The target was the Mab-21-like HhH/H2TH-like domain-containing protein from Neognathae.

Target sequence: MIKRIDLGYFPRGCSPWDRFMVLVAVPPEGPVENLWLESFYRAEVSRLKELDAADSGARQLCLRILNGACKRQPRLHKLGGSPVTHLILHLSDTTSDWAQESLADRFQQVLEELVASLEKGVLPCYFNPKINLFSGLLEEEIDEMGFVLYRAITEPEVLLK

Starting minibinder sequence: MLTDRDWRRLLDLIIRIYEVIESGGLRTPRGRREYNRLRRELNEAADEAHRHQREEERRRRRQ

Computed backbone of the complex, before any changes:
Amino acid sequence: MIKRIDLGYFPRGCSPWDRFMVLVAVPPEGPVENLWLESFYRAEVSRLKELDAADSGARQLCLRILNGACKRQPRLHKLGGSPVTHLILHLSDTTSDWAQESLADRFQQVLEELVASLEKGVLPCYFNPKINLFSGLLEEEIDEMGFVLYRAITEPEVLLK
Amino acid sequence: MLTDRDWRRLLDLIIRIYEVIESGGLRTPRGRREYNRLRRELNEAADEAHRHQREEERRRRRQ
């Protein structure tokens, strides 16, 4: 049985959104990892805002679709929130044109990069590349997520199952 | 491989379905009707997209 953790346990400034629940389930030893949870959330929001100031539309739509799918499909639960956000941040560094008209191209790229990262078992944190956001995933979980995302490349409607 | 048109249509429908869900539309009869309508359109668009994929695959094999 999975229970919601009291927000009083999280650092100040945390959102009431559920994505922090996943990060607390495997608390790291040492104070540095606990501090980066709060810092990365604010950094995520800030960096997305910077990028969207000049080139907006598709990032937020990609996040909406993928976070929606992660909320509805147990197989994708661990991908939602920070992993999807950090993947999109990495891709933003190497790909321009995230206007709404480019959504189809960008979404395909996001799916392909997510699948590639899952196959490697590695998704570096955007703000500290020594942190692997996929380090807590079991091989079975990687296979299940990869299967769904790989199907979505040719059948995006599976994201609504 | 999906065409650009097929991708745009499918993603637009998916986004609109999530908008109905996020707005609480499934709690009302009107919202449920809109959801069902969008789901039917998505199924039709998916069938069309899959037909395009099969036709393109056959063309590549002949060449």

All structures and outcomes here were computed rather than measured, with effects on binding inferred from how the modelled interfaces scored.

## Step 1: Arg39

Phenylalanine in place of Arg39, in the binder's second helix, scored below the starting design. The arginine had hydrogen-bonded to the backbone of target Leu160, despite lying near the like-charged target Arg72. Phenylalanine rested against Leu160 but could not supply that bond, and binder Ile14 lost contact with target Ile65. These losses may have outweighed any relief of repulsion.

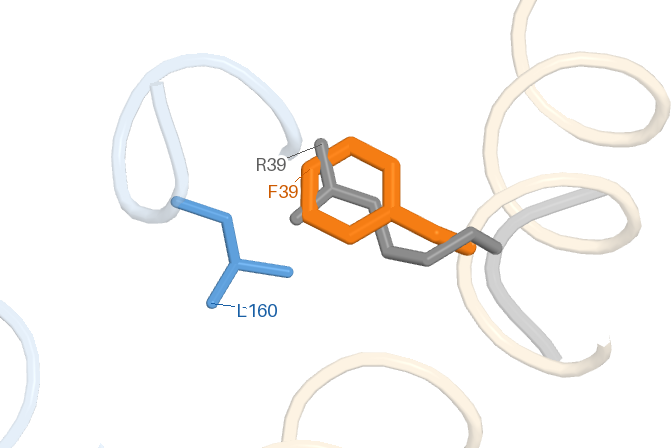
Phenylalanine (orange, new) in place of Arg39 (gray, old), with target Leu160 in blue. Only one of the repeated predictions is pictured each time, with dashes for its possible hydrogen bonds; the description keeps to bonds found in a majority of the models.

## Step 2: Ile15

With phenylalanine in place of Ile15, in the first helix, the binder was predicted to bind more weakly. The ring kept isoleucine's contacts with target Leu61 and Ile65 and also reached Arg64, but binder Ile14 again lost target Ile65. The extra bulk may have disturbed the neighbouring packing.

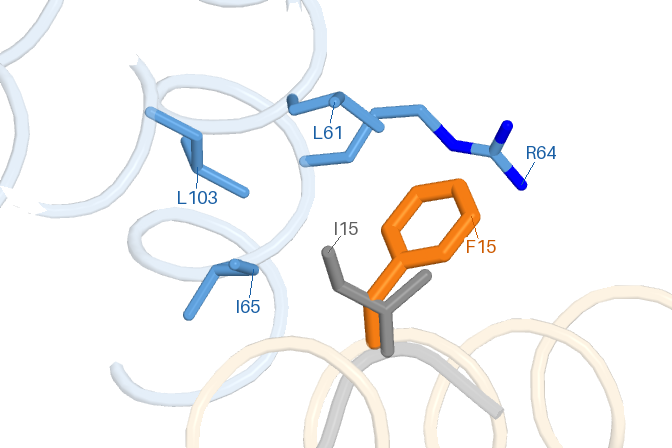
Phenylalanine in place of Ile15, with target Leu61, Arg64, Ile65 and Leu103.

## Step 3: Leu2, Ile17, Tyr18 and Tyr35

This step put isoleucine in place of Leu2, methionine in place of Ile17, phenylalanine in place of Tyr18 and tryptophan in place of Tyr35, and the binder scored far below the starting design. Originally, Leu2 had touched target Thr154 and Pro156, Ile17 had met target Leu160, and Tyr35 had grazed target Arg72. Tyr18 had lain against target Ile65, Gly68, Arg72 and Leu160, hydrogen-bonding to the backbones of Ala69 and Leu159. The variant could not be placed reliably on the target, and no single replacement could be blamed.

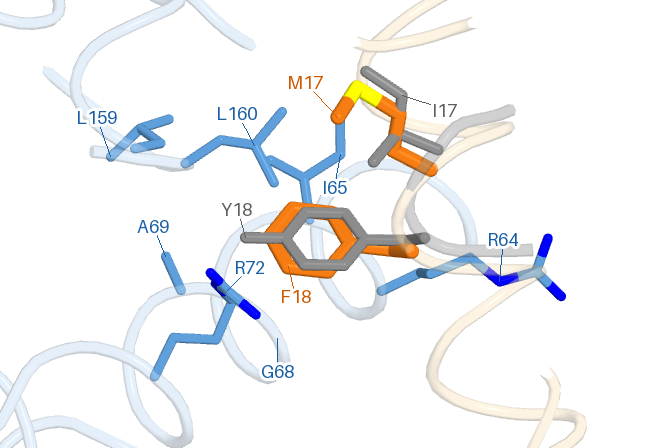
Phenylalanine in place of Tyr18 and methionine in place of Ile17, with target residues including Ile65, Arg72 and Leu160.

## Step 4: Arg8, Leu10, Arg39 and Gln53

The binder next received threonine in place of Arg8, arginine in place of Leu10, glycine in place of Arg39 and aspartate in place of Gln53. The set was predicted to destabilize the complex greatly, and no dependable binding geometry emerged. It removed the arginines that had bonded to the backbones of target Glu101 and Leu160, put charge beside target Pro156 and altered a marginal contact with target Thr154. Glycine may also have loosened the second helix, but these effects could not be separated.

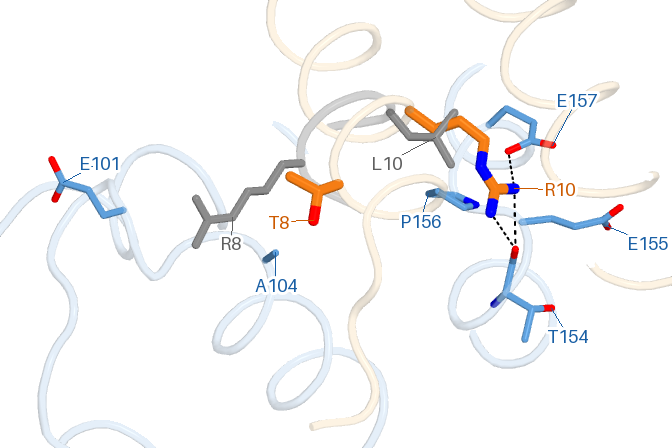
Arginine in place of Leu10 and threonine in place of Arg8, with target residues including Glu101 and Pro156.

## Step 5: Leu2, Ile15, Arg39 and Ala46

A binder with histidine in place of Leu2, valine in place of Ile15, lysine in place of Arg39 and glycine in place of Ala46 scored far below the starting design. Its position on the target was uncertain. Smaller residues facing target Leu61, Ile65 and Glu157 could have contributed, as could a more polar group by target Pro156 or loss of the arginine's bond to target Leu160.

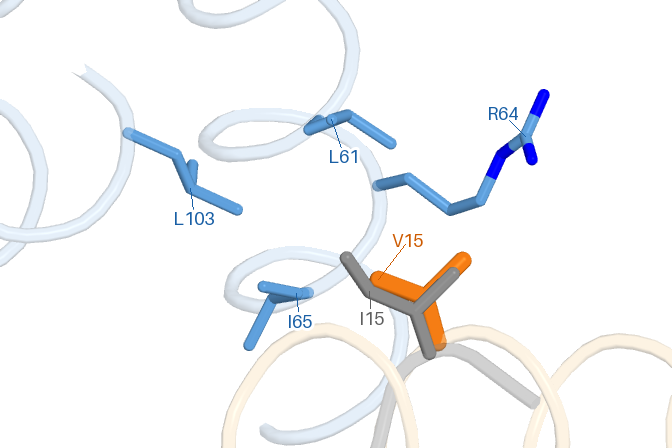
Valine in place of Ile15, with target Leu61, Arg64, Ile65 and Leu103.

## Step 6: Leu2, Asp4, Leu10 and Glu22

Tyrosine in place of Leu2, alanine in place of Asp4, phenylalanine in place of Leu10 and methionine in place of Glu22 gave a binder predicted to bind far more weakly. The set removed a negative charge near target Asp105 and another that had brushed target Arg64, while enlarging both leucines that had met target Pro156. Without a trustworthy model of the complex, the cause remained open.

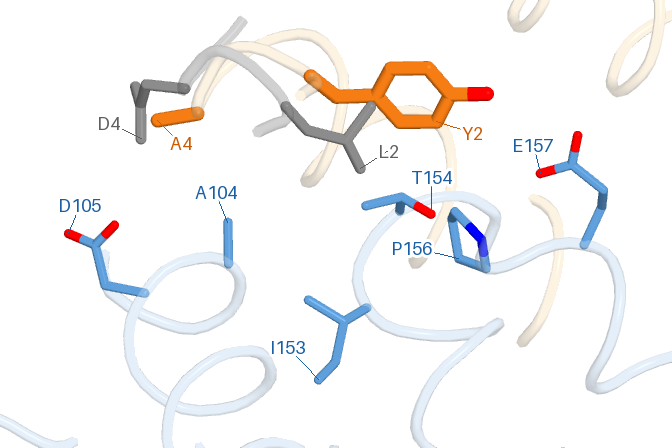
Tyrosine in place of Leu2 and alanine in place of Asp4, with target residues including Asp105, Thr154 and Pro156.

## Step 7: Leu10

On its own, tryptophan in place of Leu10 scored far below the starting design. The leucine, in the binder's first helix, had sat against target Pro156, whereas the variant found no convincing placement. The space beside the proline was probably too tight for an indole ring.

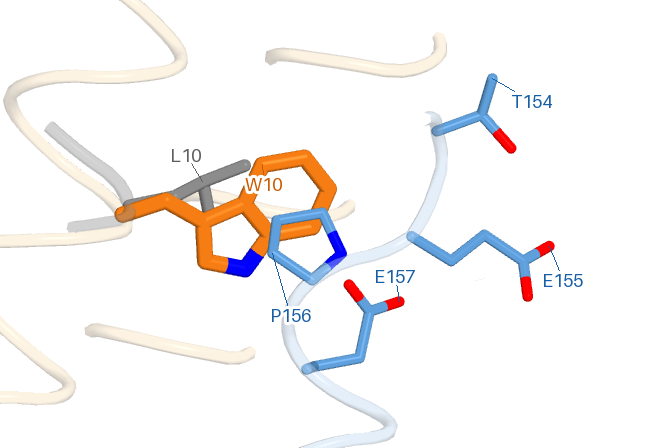
Tryptophan in place of Leu10, with target Thr154, Glu155, Pro156 and Glu157.

## Step 8: His50

Tyrosine in place of His50, in the binder's second helix, was predicted to destabilize the complex severely. Histidine had touched target Glu155 and hydrogen-bonded to Glu157. Tyrosine's contacts could not be established, but a larger neutral ring plausibly suited this acidic patch poorly.

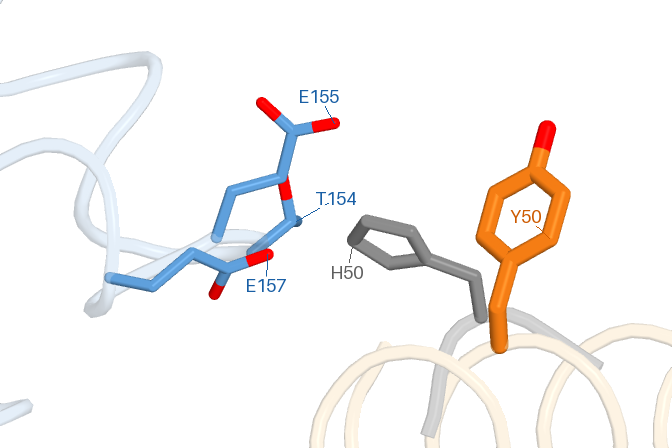
Tyrosine in place of His50, with target Thr154, Glu155 and Glu157.

## Step 9: Ala46

With tyrosine in place of Ala46, one helical turn away, the binder was predicted to bind much more weakly. Alanine's methyl group had lain directly against target Glu157, suggesting little room for a ring, although the variant's model was too uncertain to show a clash. The starting design remained the current lead.

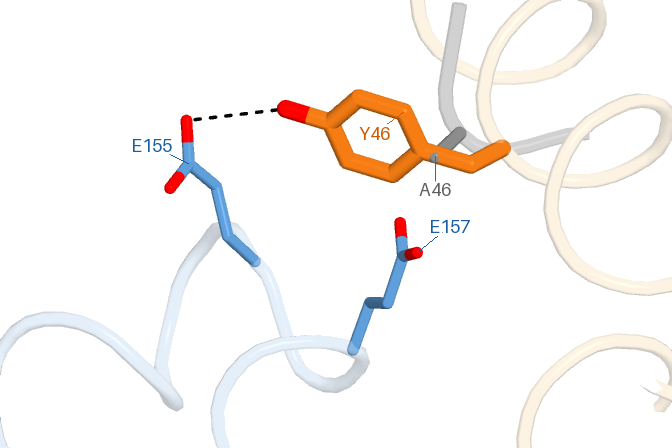
Tyrosine in place of Ala46, with target Glu155 and Glu157.

## Step 10: His50

Arginine in place of His50 scored above the starting design and was carried forward. Where histidine had touched target Glu155 and hydrogen-bonded to Glu157, arginine formed salt bridges with both and a hydrogen bond to the backbone of target Thr154. Its reach and positive charge likely matched the acidic patch in a way that tyrosine could not.

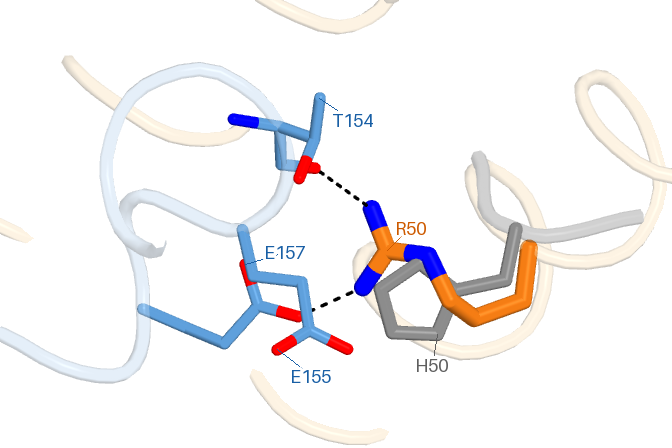
Arginine in place of His50, with target Thr154, Glu155 and Glu157.

## Step 11: Ile15

Lysine in place of Ile15 scored far below the current lead. It still touched target Leu61 and Ile65, but binder Ile14 lost that same Ile65, and binder Arg50 lost its salt bridge to target Glu155. Holding a charge against a hydrophobic surface, close to target Arg64, was probably costly.

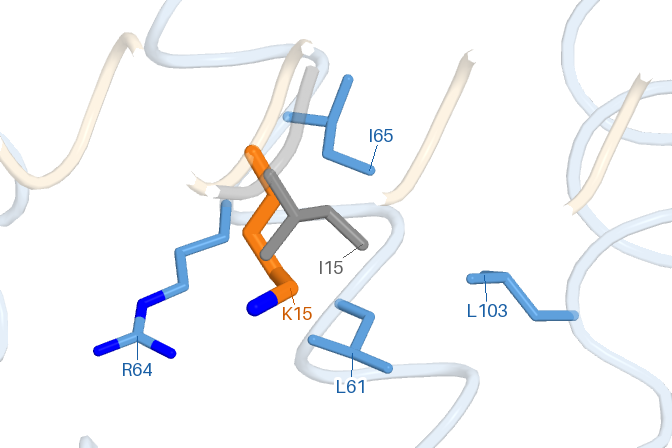
Lysine in place of Ile15, with target Leu61, Arg64, Ile65 and Leu103.

## Step 12: Asp12

Methionine in place of Asp12, in the binder's first helix, scored about level with the current lead and was not kept. Aspartate had made no consistent contact, while methionine just reached target Gln100 and Leu103. Binder Leu11 gained target Ile65, but binder Arg50 lost its bridge to target Glu155, so the changes may have cancelled out.

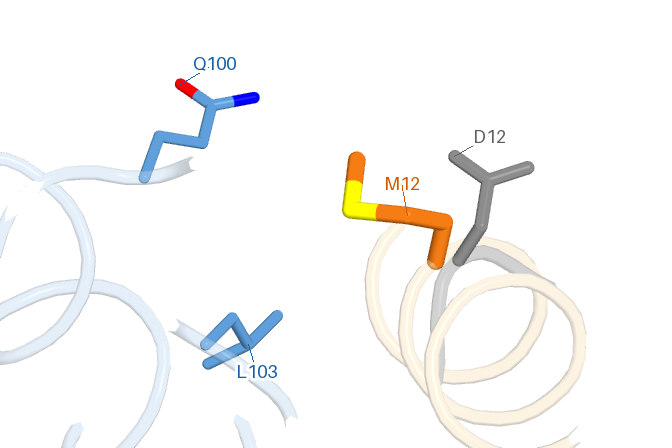
Methionine in place of Asp12, with target Gln100 and Leu103.

## Step 13: Gln53

Tyrosine in place of Gln53, in the binder's second helix, was predicted to destabilize the complex sharply. In the current lead, binder Gln53 and Arg50 both hydrogen-bonded to the backbone of target Thr154. Tyrosine leaned on that threonine, and both bonds disappeared. A new contact between binder Leu11 and target Ala104 apparently did not compensate.

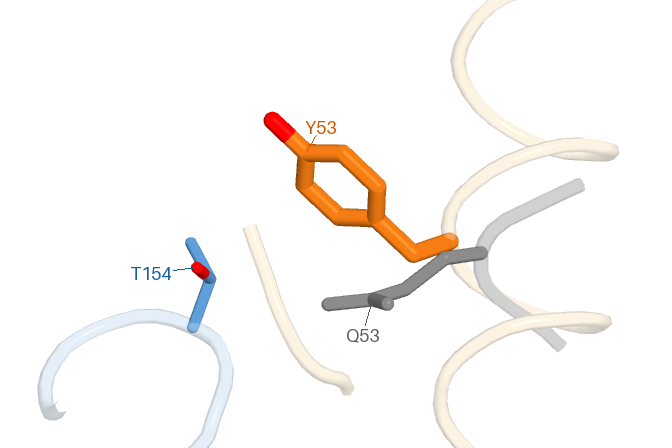
Tyrosine in place of Gln53, with target Thr154.

## Step 14: Arg50

A binder with glutamate in place of Arg50 was predicted to bind far more weakly than the current lead. No reliable arrangement was found, but the charge reversal presumably turned the salt bridges with target Glu155 and Glu157 into repulsion.

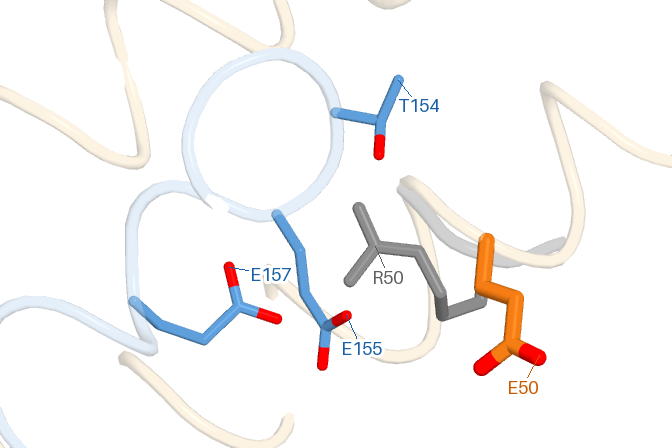
Glutamate in place of Arg50, with target Thr154, Glu155 and Glu157.

## Step 15: Ala46

Histidine in place of Ala46 scored far below the current lead. As with tyrosine here, the binder's placement became doubtful. Although histidine could in principle hydrogen-bond to target Glu157, its ring probably needed more room than alanine had occupied.

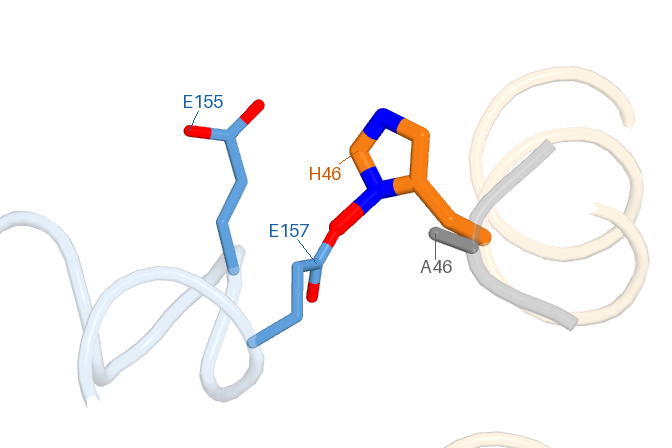
Histidine in place of Ala46, with target Glu155 and Glu157.

## Step 16: Ala46

Leucine in place of Ala46 was predicted to destabilize the complex greatly. Like alanine, it touched target Glu157, but binder Leu42 lost that contact, binder Arg50 lost its bond to target Thr154, and binder Ile14 parted from target Ile65. This suggested that even a nonaromatic side chain could wedge the second helix away from the target.

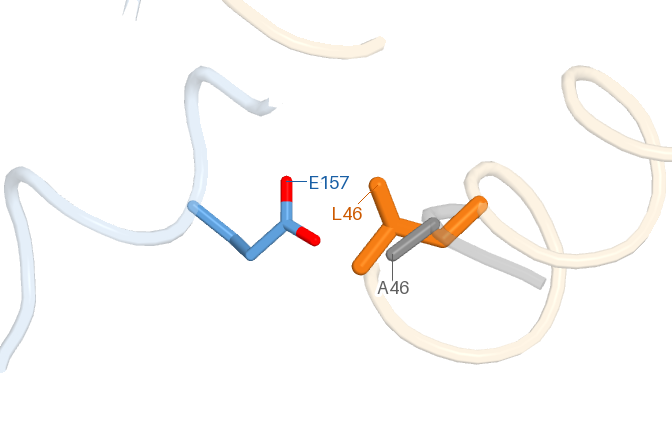
Leucine in place of Ala46, with target Glu157.

## Step 17: Trp7

With tyrosine in place of Trp7, in the first helix, the binder was predicted to bind more tightly and became the current lead. Tyrosine kept the contacts with target Ala104, Phe107, Gln108, Ile153 and Pro156, and exchanged a hydrogen bond to Gln108 for one to the backbone of target Ala152.

Binder Arg8 gained a bond to the backbone of target Gln100 and a contact with target Leu103, while binder Leu11 reached target Ile65. Binder Leu2 left target Thr154 and Pro156, and binder Gln53 lost its bond to Thr154. The smaller ring may have let the helix settle well enough to outweigh those losses.

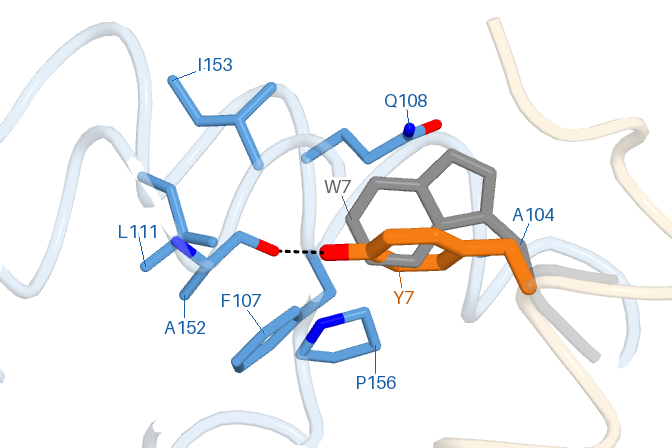
Tyrosine in place of Trp7, with target residues including Phe107, Gln108, Ala152 and Ile153.

## Step 18: Asp12, Ile15, Tyr18 and Glu44

The binder received methionine in place of Asp12, alanine in place of Ile15, phenylalanine in place of Tyr18 and alanine in place of Glu44. Together they were predicted to stabilize the complex, and all were kept.

Met12 now lay against target Gln100 and Leu103, and Ala15 kept target Ile65 but gave up Leu61. Phe18 lacked tyrosine's hydrogen bonds but held its packing contacts and added one with target Ala69. Position 44 made no lasting contact in either form. Elsewhere, binder Tyr7 lost target Gln108 but bonded to the backbone of Ile153, while binder Asp4 and Arg8 settled against target Ala104 and Glu101, respectively.

No single replacement could be credited. Met12 alone had been neutral in an earlier lead, and Phe18 had appeared only in a group that scored poorly.

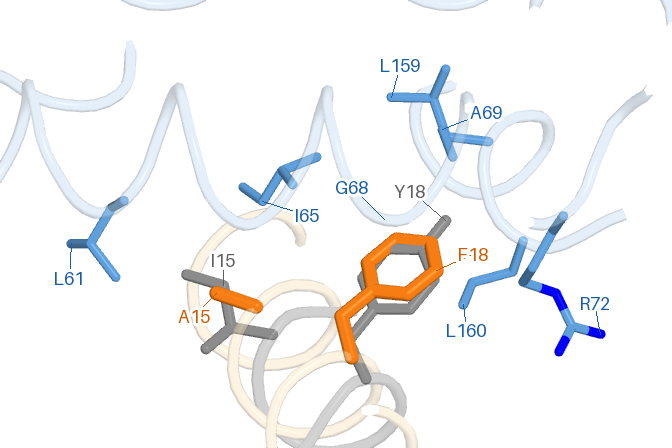
Phenylalanine in place of Tyr18 and alanine in place of Ile15, with target residues including Leu61, Ile65, Arg72 and Leu160.

## The resulting design

The design from step 18 was the best overall and scored far above the start, with a confidently predicted interface. It carried Tyr7, Met12, Ala15, Phe18, Ala44 and Arg50.

Final sequence: MLTDRDYRRLLMLIARIFEVIESGGLRTPRGRREYNRLRRELNAAADEARRHQREEERRRRRQ

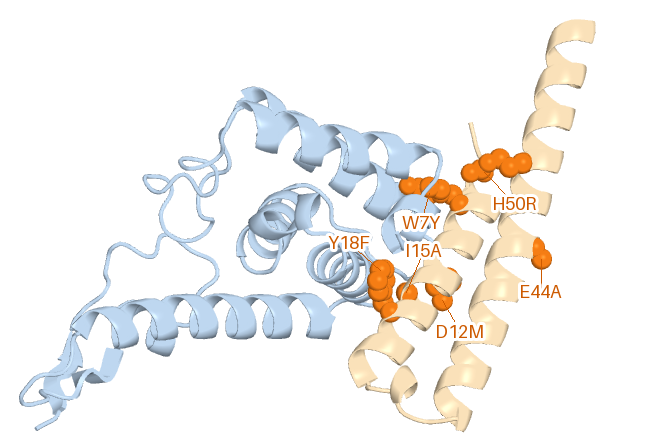
The whole final complex, with the target pale blue, the binder pale orange and side chains that differ from the start as orange spheres.

## What the predictions favored

The predictions favored a largely hydrophobic face on the binder's first helix. Tyrosine was preferred to tryptophan at position 7, lying by target Phe107 and bonding to the backbones of Ala152 and Ile153. Binder Leu10, Leu11, Ile14 and Ile17, with an aromatic ring at 18, covered the surface around target Ile65, Leu103, Pro156 and Leu160. In the final model, binder Glu19 and Glu22 paired with target Arg64 and Lys71, though neither was tested alone.

On the second helix, they favored alanine at 46, arginine at 50 facing the target's acidic patch at Glu155 and Glu157, and glutamine over tyrosine at 53. Single replacements argued against tryptophan at binder position 10, phenylalanine or lysine at 15, phenylalanine at 39, bulky side chains at 46, and tyrosine or a negative charge at 50.